Fitting a nanobody to a bacterial YCII-related protein

A glycine sits in a helix of our target, a bacterial YCII-related domain-containing protein, where its lack of a side chain leaves the backbone open to a binder. That helix, a nearby strand and the adjoining loops make up the site. All structures and effects on binding described here are inferred by computation, not measured.

The target sequence is: MANYVLIYNDGKLPKTDAENEVIMAAWVKWFGDIGAALIDAGNPFGKSTAVATDGTVQAGAPSGLTGYTILSADSLDAATAWAKNCPHLSSGGIVEVYETLQVM

The starting nanobody is: EVQLVESGGGLVQPGGSLTLSCAASGFIDNIHVMAWYRQAPGKKRELVAGIDIDGRKVYMDSVKGRFTISRDNAKNSVYLQMNSLRAEDTAVYYCAAMGREEDDPTKLRLYWGQGTLVTVSS

Backbone model:
């Protein structure tokens, strides 16, 4: 059992109230299906910067990540199975899945 | 700690009606979404209806036109009016709320009630 961070990139914003309704239902359904394994439903990302080794600051992170969710799972395969049903994919987005390692 | 308490379940004949109620307690004035889920024996839990803080509603297809979700923000309560009940509506119905606790507003958490049984006997 470990915590997995789902990192979002890309995806299209809904253009109409009807599209927003469908997307809301999909997210609420997906979170409910995960149930107790859902650690943090997450947030969309706002503004970002990148800081280089020499201390240089770039406006806007080059990775362009758009949000996150945190869930617990027995394995990376199990976390990936949850990610395959993530509504972000239906919005044309990409979902990356990272295992967090408990250090100390 | 946030607690959700459901009520209103019971035994009803096909075609009948029930109203489910759920009240949230604790410090959760920032409830973004409230919803009803159900789980029938041998099936996965599924979303029935959801309502956000602005009153926007969503329903699963099989309940549209029969079920109505509503919310009272002052009481942190959500209701599900279930009409024209069918045998396939038999399930344990769970209240859920998605919101942020005052002491950790950076996390968006999903809270669950204990469930209330609805039986539609034919």
């Amino acid at each position: 059992m470990a915590n997995y961070v789902l990192i979002y990139n890309d995806g299209k914003l809904p253009k109409t109230d009807a599209e927003n309704e469908v997307i809301m239902a999909a997210w609420v359904k997906w979170f409910g299906d995960i149930g107790a394994a859902l650690i943090d439903a997450g947030n969309p990302f706002g503004k970002s910067t990148a800081v280089a080794t020499d201390g240089t600051v770039q406006a806007g992170a080059p990775s362009g990540l758009t949000g996150y969710t945190i869930l617990s799972a027995d394995s990376l395969d199990a976390a990936t199975a949850w990610a395959k049903n993530c509504p972000h994919l239906s919005s044309g987005g990409i979902v990356e899945v990272y295992e967090t390692l408990q250090v100390m | 700690e946030v607690q959700l308490v459901e009520s209103g379940g019971g035994l009803v004949q096909p075609g009948g009606s029930l109203t489910l109620s759920c009240a949230a307690s604790g410090f959760i004035d920032n409830i973004h979404v409230m919803a009803w889920y159900r789980q029938a024996p041998g099936k996965k839990r599924e979303l029935v209806a959801g309502i956000d803080i602005d009153g926007r509603k969503v329903y699963m297809d099989s309940v549209k036109g029969r079920f109505t979700i509503s919310r009272d923000n002052a009481k942190n309560s959500v209701y599900l009016q279930m009409n024209s009940l069918r045998a396939e509506d038999t399930a344990v119905y769970y209240c859920a709320a998605m919101g942020r606790e005052e002491d950790d507003p950076t996390k968006l958490r999903l809270y669950w009630g204990q469930g209330t049984l609805v039986t539609v006997s034919s």

Numbering is sequential along each chain and follows no antibody scheme. At the start, the binder's framework residues Y37, L47 and W112 and CDR2 residues D52 and V58 cover the target helix from E21 to that glycine, G32. The binder's CDR3 loop touches target F31 and forms hydrogen bonds with D40, A41 and N43. Each design is made from the best one so far, the baseline, and compared with it.

R109Y, in CDR3, is predicted to impair binding severely. The original arginine only grazes target I39, yet with tyrosine the nanobody cannot be placed reliably on the target. So faint a contact does not explain the loss.

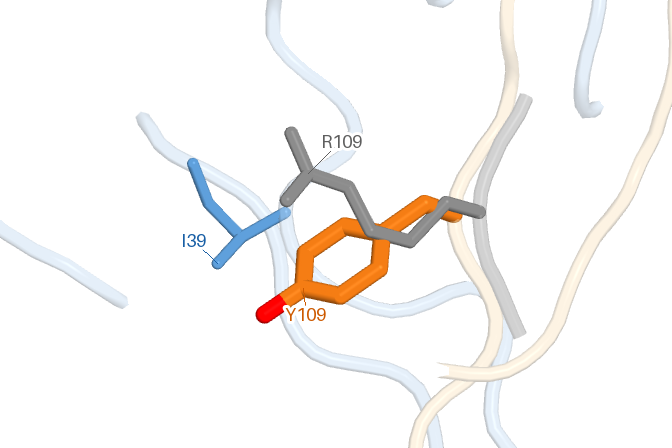
R109Y near target I39, with the old side chain in gray, the new one in orange and target residues in blue. In every panel, a dashed line is a polar contact in that particular model; the text follows the consensus of the predictions, so the two can differ.

The CDR3 pair K107I and L108R is predicted to improve binding greatly. Isoleucine rests against target D40, as lysine did. Arginine keeps leucine's backbone hydrogen bonds to target D40 and A41 and its packing against A41, and adds a hydrogen bond to the backbone of G42. That bond, which a leucine side chain cannot make, is a plausible contributor, though the mutations are not tested separately. Both enter the baseline.

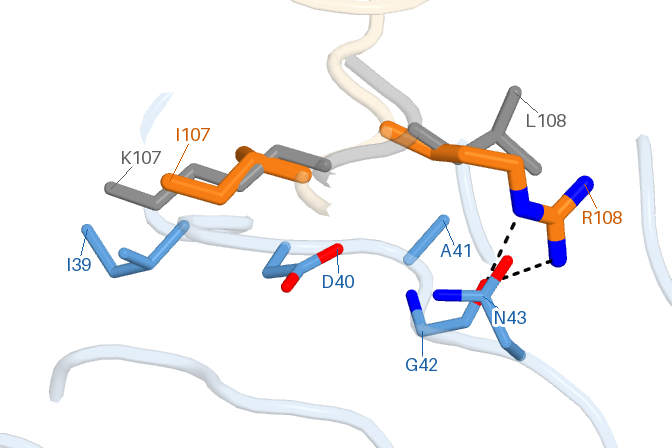
K107I and L108R beside the target stretch from I39 to N43.

For R108Y, the predicted effect is strongly negative. Where arginine held the loop against target D40, A41 and G42, no dependable binding arrangement remains. A rigid ring may be unable to follow the path of the slender, flexible arginine.

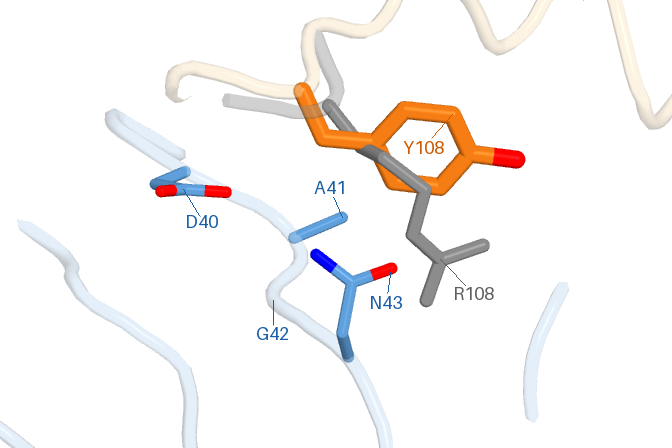
R108Y with target D40, A41, G42 and N43.

A design with I107P and R108L is predicted to bind far worse, and its position on the target is uncertain. Leucine cannot supply arginine's side-chain bond to target G42, and proline may constrain the loop beside D40. Either could contribute.

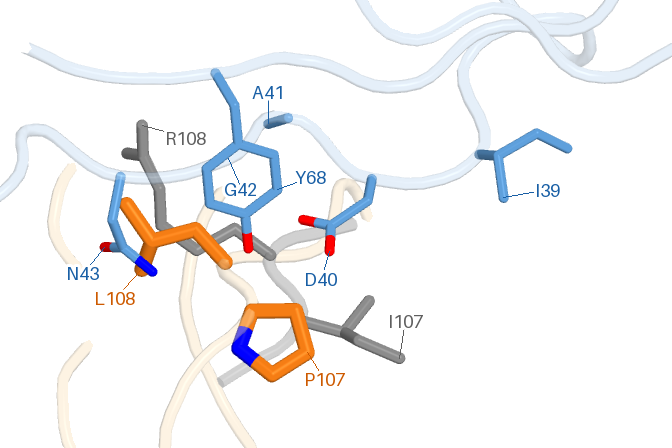
I107P and R108L near target I39 to N43 and Y68.

Combining V58I in CDR2 with R108T is predicted to be very harmful. The larger isoleucine extends valine's contacts with target M24 and A25 to include E21 and V28. Threonine preserves the backbone bonds and the packing against target A41, but loses the bond to G42. Wider contact with the helix is not enough to carry this pair.

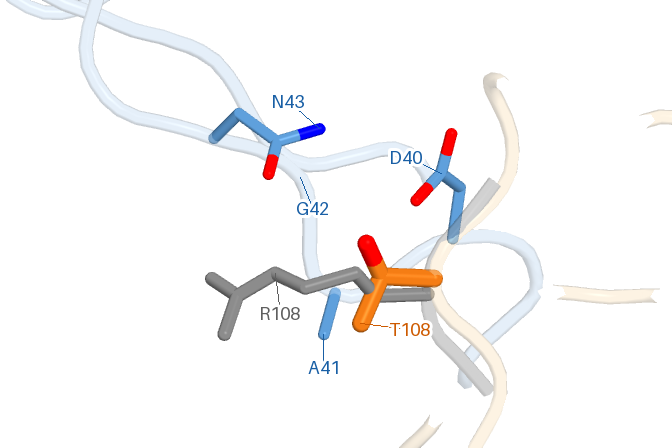
R108T alongside target D40, A41, G42 and N43.

M98I with T106Y, both in CDR3, is predicted to be about neutral. Position 106 bonds to target N43 through its backbone, which tyrosine does just as threonine did. I98 still touches target F31 but leaves A41, while binder V33 gains contact with target V28 and binder L110 loses F31. These exchanges may cancel out, and the baseline stays unchanged.

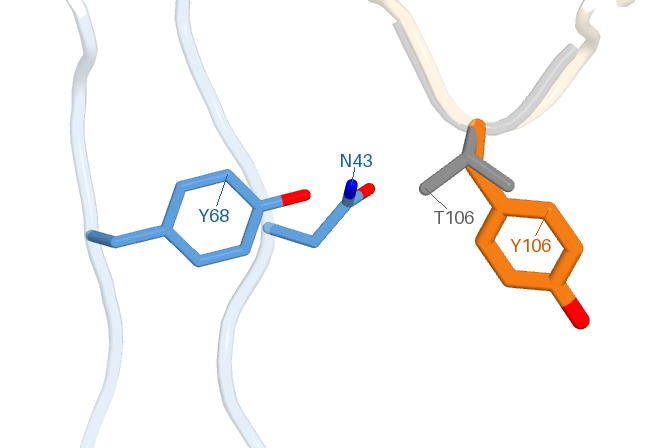
T106Y near target N43 and Y68.

Together, R100S and R108N are predicted to be highly deleterious. Asparagine retains the contacts of R108, including target G42, and adds a hydrogen bond to N43. However, the short serine loses R100's bond to target N43, and binder T106 lets go of N43 as well. Reaching G42 evidently does not guarantee a favorable prediction.

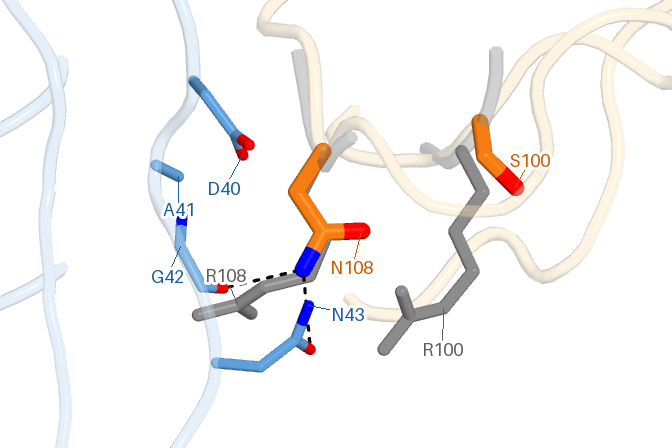
R100S and R108N with target D40, A41, G42 and N43.

R56L, in CDR2, is predicted to be helpful. Arginine only skimmed target N20 and M24, whereas leucine settles against E21 and M24. A compact hydrophobic side chain probably suits the methionine and the carbon portion of the glutamate better. L56 joins the baseline.

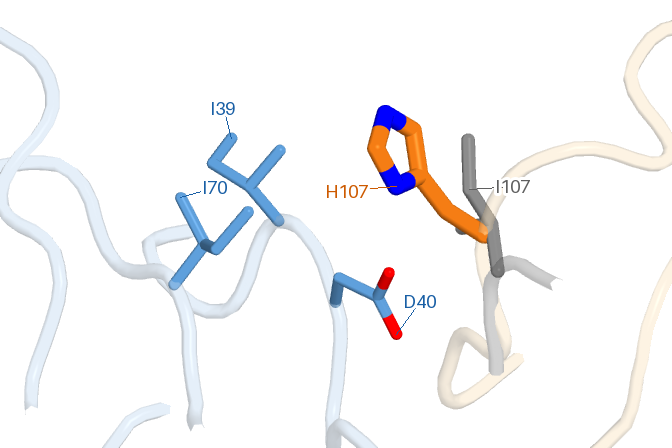
R56L beside target N20, E21 and M24.

With R108S, the nanobody is predicted to bind much worse. The backbone bonds to target D40 and A41 survive, but serine gives up both the packing against A41 and the bond to G42. A new contact between binder L56 and target N20 does not compensate. As a lone mutation, this suggests that arginine's length and hydrogen-bonding tip matter beyond the backbone pairing.

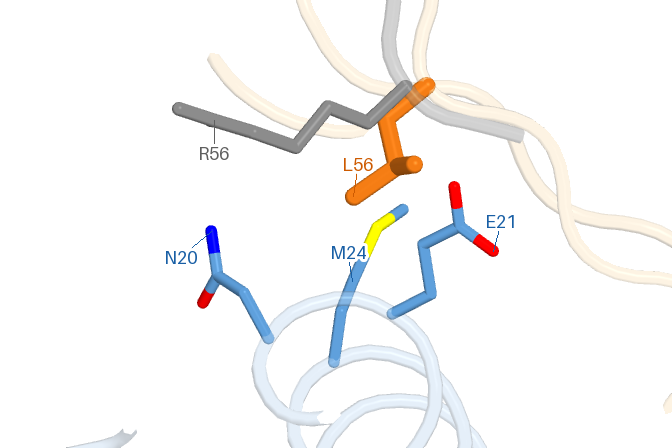

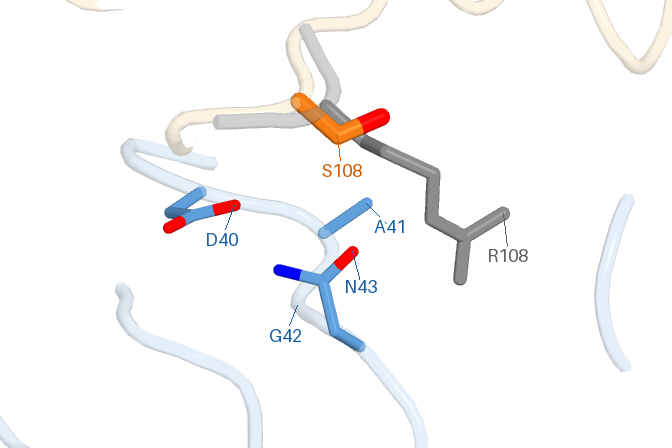

R108S next to target D40, A41, G42 and N43.

A35Y in CDR1 and V58F in CDR2 are jointly predicted to improve binding. Alanine hardly reached target V28, while tyrosine bonds to its backbone and lies against V28 and G32, where the glycine plausibly leaves room for a ring. Position 58 trades target M24 and A25 for V28 and K29.

The nanobody also shifts. Its Y37 loses a bond to target V28 and gains contact with G35, its L47 moves from target V28 to G32 and D33, and its R45 loses a bond to the target's G32 backbone. Neither mutation can take sole credit, and both are carried forward.

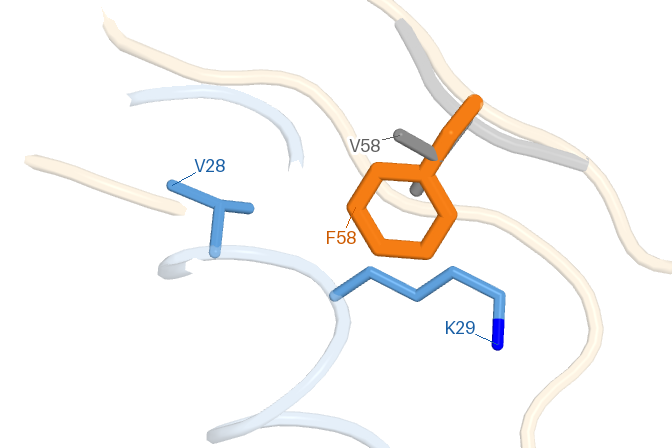
V58F near target V28 and K29, with the old binder overlaid on the new pose.

On this baseline, I107P with R108L is predicted to be harmful. This time the complex can be modelled, with proline against target D40 and leucine keeping the backbone bonds, but the bond to G42 is missing. Helix contacts change too: binder Y35 gains a bond to target G32, while binder F58 loses V28. The result fits a preference for R108, although proline may share the blame.

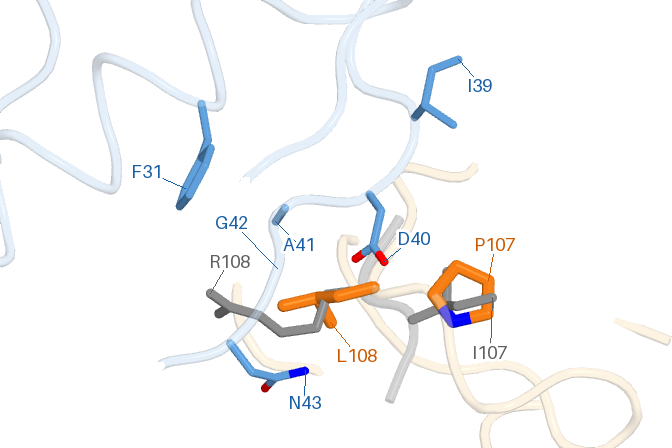
I107P and R108L with target F31 and I39 to N43.

The predicted effect of R108K with L110K is sharply negative. In the baseline, R108 bonds to target G42 and L110 rests on target G35, but the variant has no trustworthy placement. Lysine keeps the charge at 108 without arginine's broad hydrogen-bonding group, and at 110 it puts a charge into a nonpolar contact. The two effects cannot be separated.

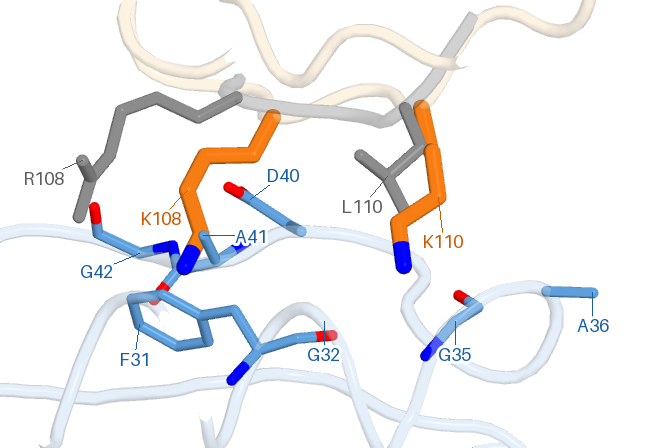
R108K and L110K overlaid on the earlier design's pose, near target F31, G35 and D40 to G42.

L56F is predicted to be harmless, with no clear gain. Phenylalanine touches target A25, just as leucine has since the shift. Either hydrophobic side chain seems adequate, and the larger ring finds no additional partner. The baseline keeps leucine.

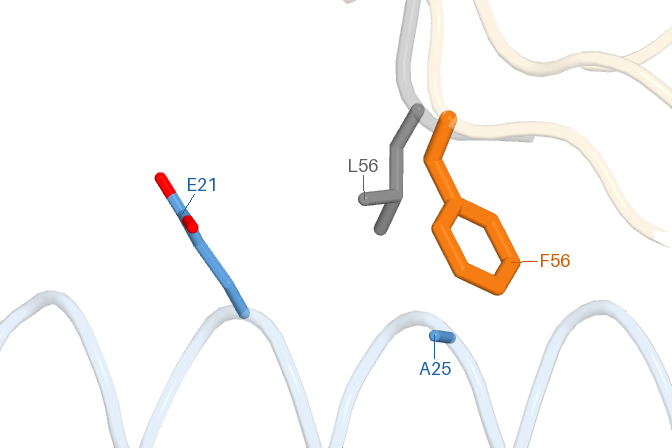
L56F beside target E21 and A25.

Pairing L56G with L110V is predicted to impair binding greatly. The leucines touched target A25 and G35, respectively, and without them no convincing complex emerges. Removing one side chain and shortening the other may loosen the packing at both spots.

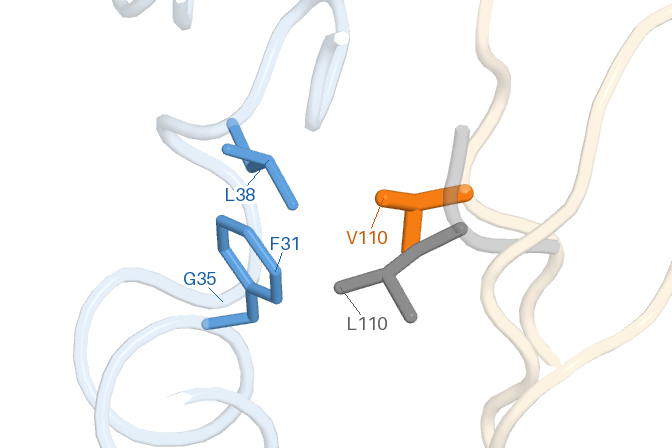
L110V overlaid on the earlier design's pose, near target F31, G35 and L38.

I107F is predicted to bind worse. The ring keeps the contact with target D40 and adds I39, and binder Y35 and L56 gain helix contacts. But binder R100 loses its bond to target N43, M98 leaves target L38, and Y37 leaves target G35. The added bulk appears to unsettle other parts of the interface.

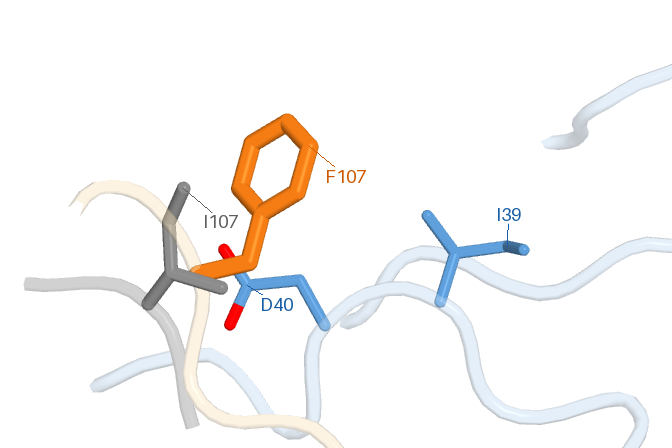
I107F against target I39 and D40.

Y35F is predicted to be deleterious. Without its hydroxyl, the ring still touches target V28 but loses the hydrogen bond to its backbone and the contact with G32. Binder Y37 switches its hydrogen bonding from target G32 to K29 and D33. The hydroxyl probably helps set the nanobody's position along the helix.

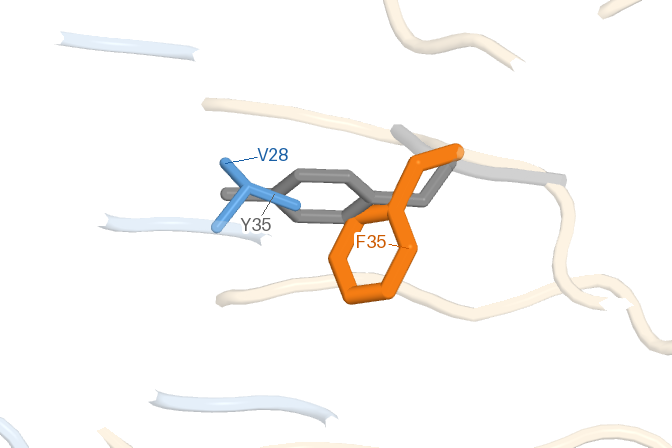
Y35F near target V28, with the old binder overlaid on the new pose.

T106P with I107T is predicted to be very harmful. Proline keeps the backbone bond to target N43 and threonine still touches D40, though binder M98 loses target L38. These small contact changes do not explain so large an effect.

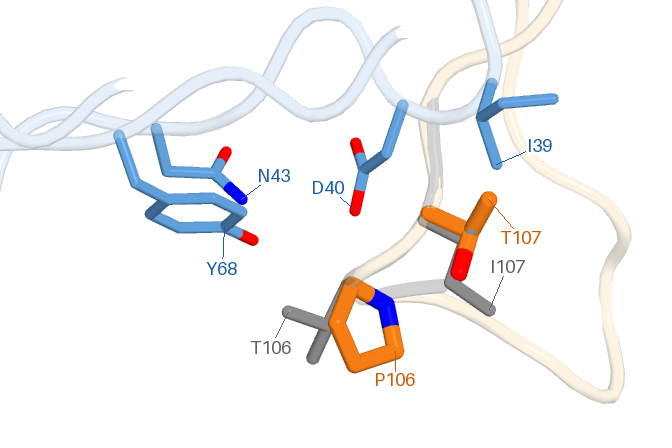
T106P and I107T with target I39, D40, N43 and Y68.

The best design overall carries A35Y, R56L, V58F, K107I and L108R. It is predicted to bind far better than the starting nanobody, and its interface is modelled with confidence.

Its sequence is: EVQLVESGGGLVQPGGSLTLSCAASGFIDNIHVMYWYRQAPGKKRELVAGIDIDGLKFYMDSVKGRFTISRDNAKNSVYLQMNSLRAEDTAVYYCAAMGREEDDPTIRRLYWGQGTLVTVSS

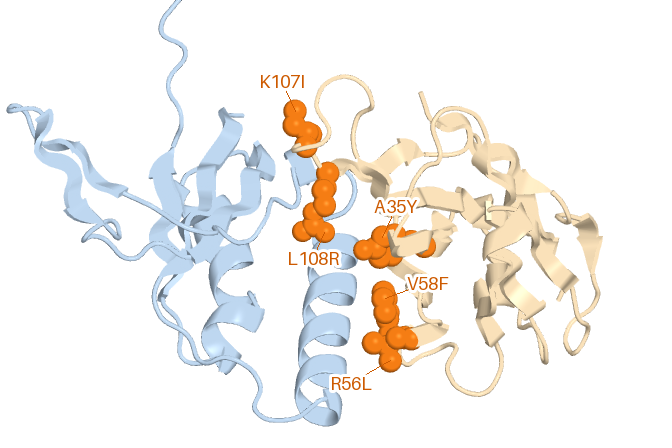
The final complex, with the target in pale blue, the binder in pale orange and side chains that differ from the start as orange spheres.

Along the target's strand and loop, the predictions favor a CDR3 whose backbone bonds to D40, A41 and N43. Binder position 108 does best with arginine, which both lies against target A41 and reaches the G42 backbone. Isoleucine is preferred to phenylalanine at 107. The best design also retains R100 bonded to target N43, M98 against target F31, L38 and A41, and L110 on target G35, although none of these is tested alone.

On the helix, the predictions favor tyrosine at binder position 35, with its hydroxyl at the target's V28 backbone and its ring over G32, and a hydrophobic residue such as leucine or phenylalanine at binder position 56. F58, introduced with Y35, covers target V28 and K29, while framework Y37, L47 and W112 cover the end of the helix and the following loop.

The changes to avoid are serine or tyrosine at binder position 108, tyrosine at 109 and loss of the hydroxyl at 35. Proline at 106 or 107 and shorter or charged replacements for L110 also look risky, though that evidence comes only from paired mutations. Above all, the predictions favor side chains that can hydrogen-bond to this target's exposed backbone while lying snugly against it.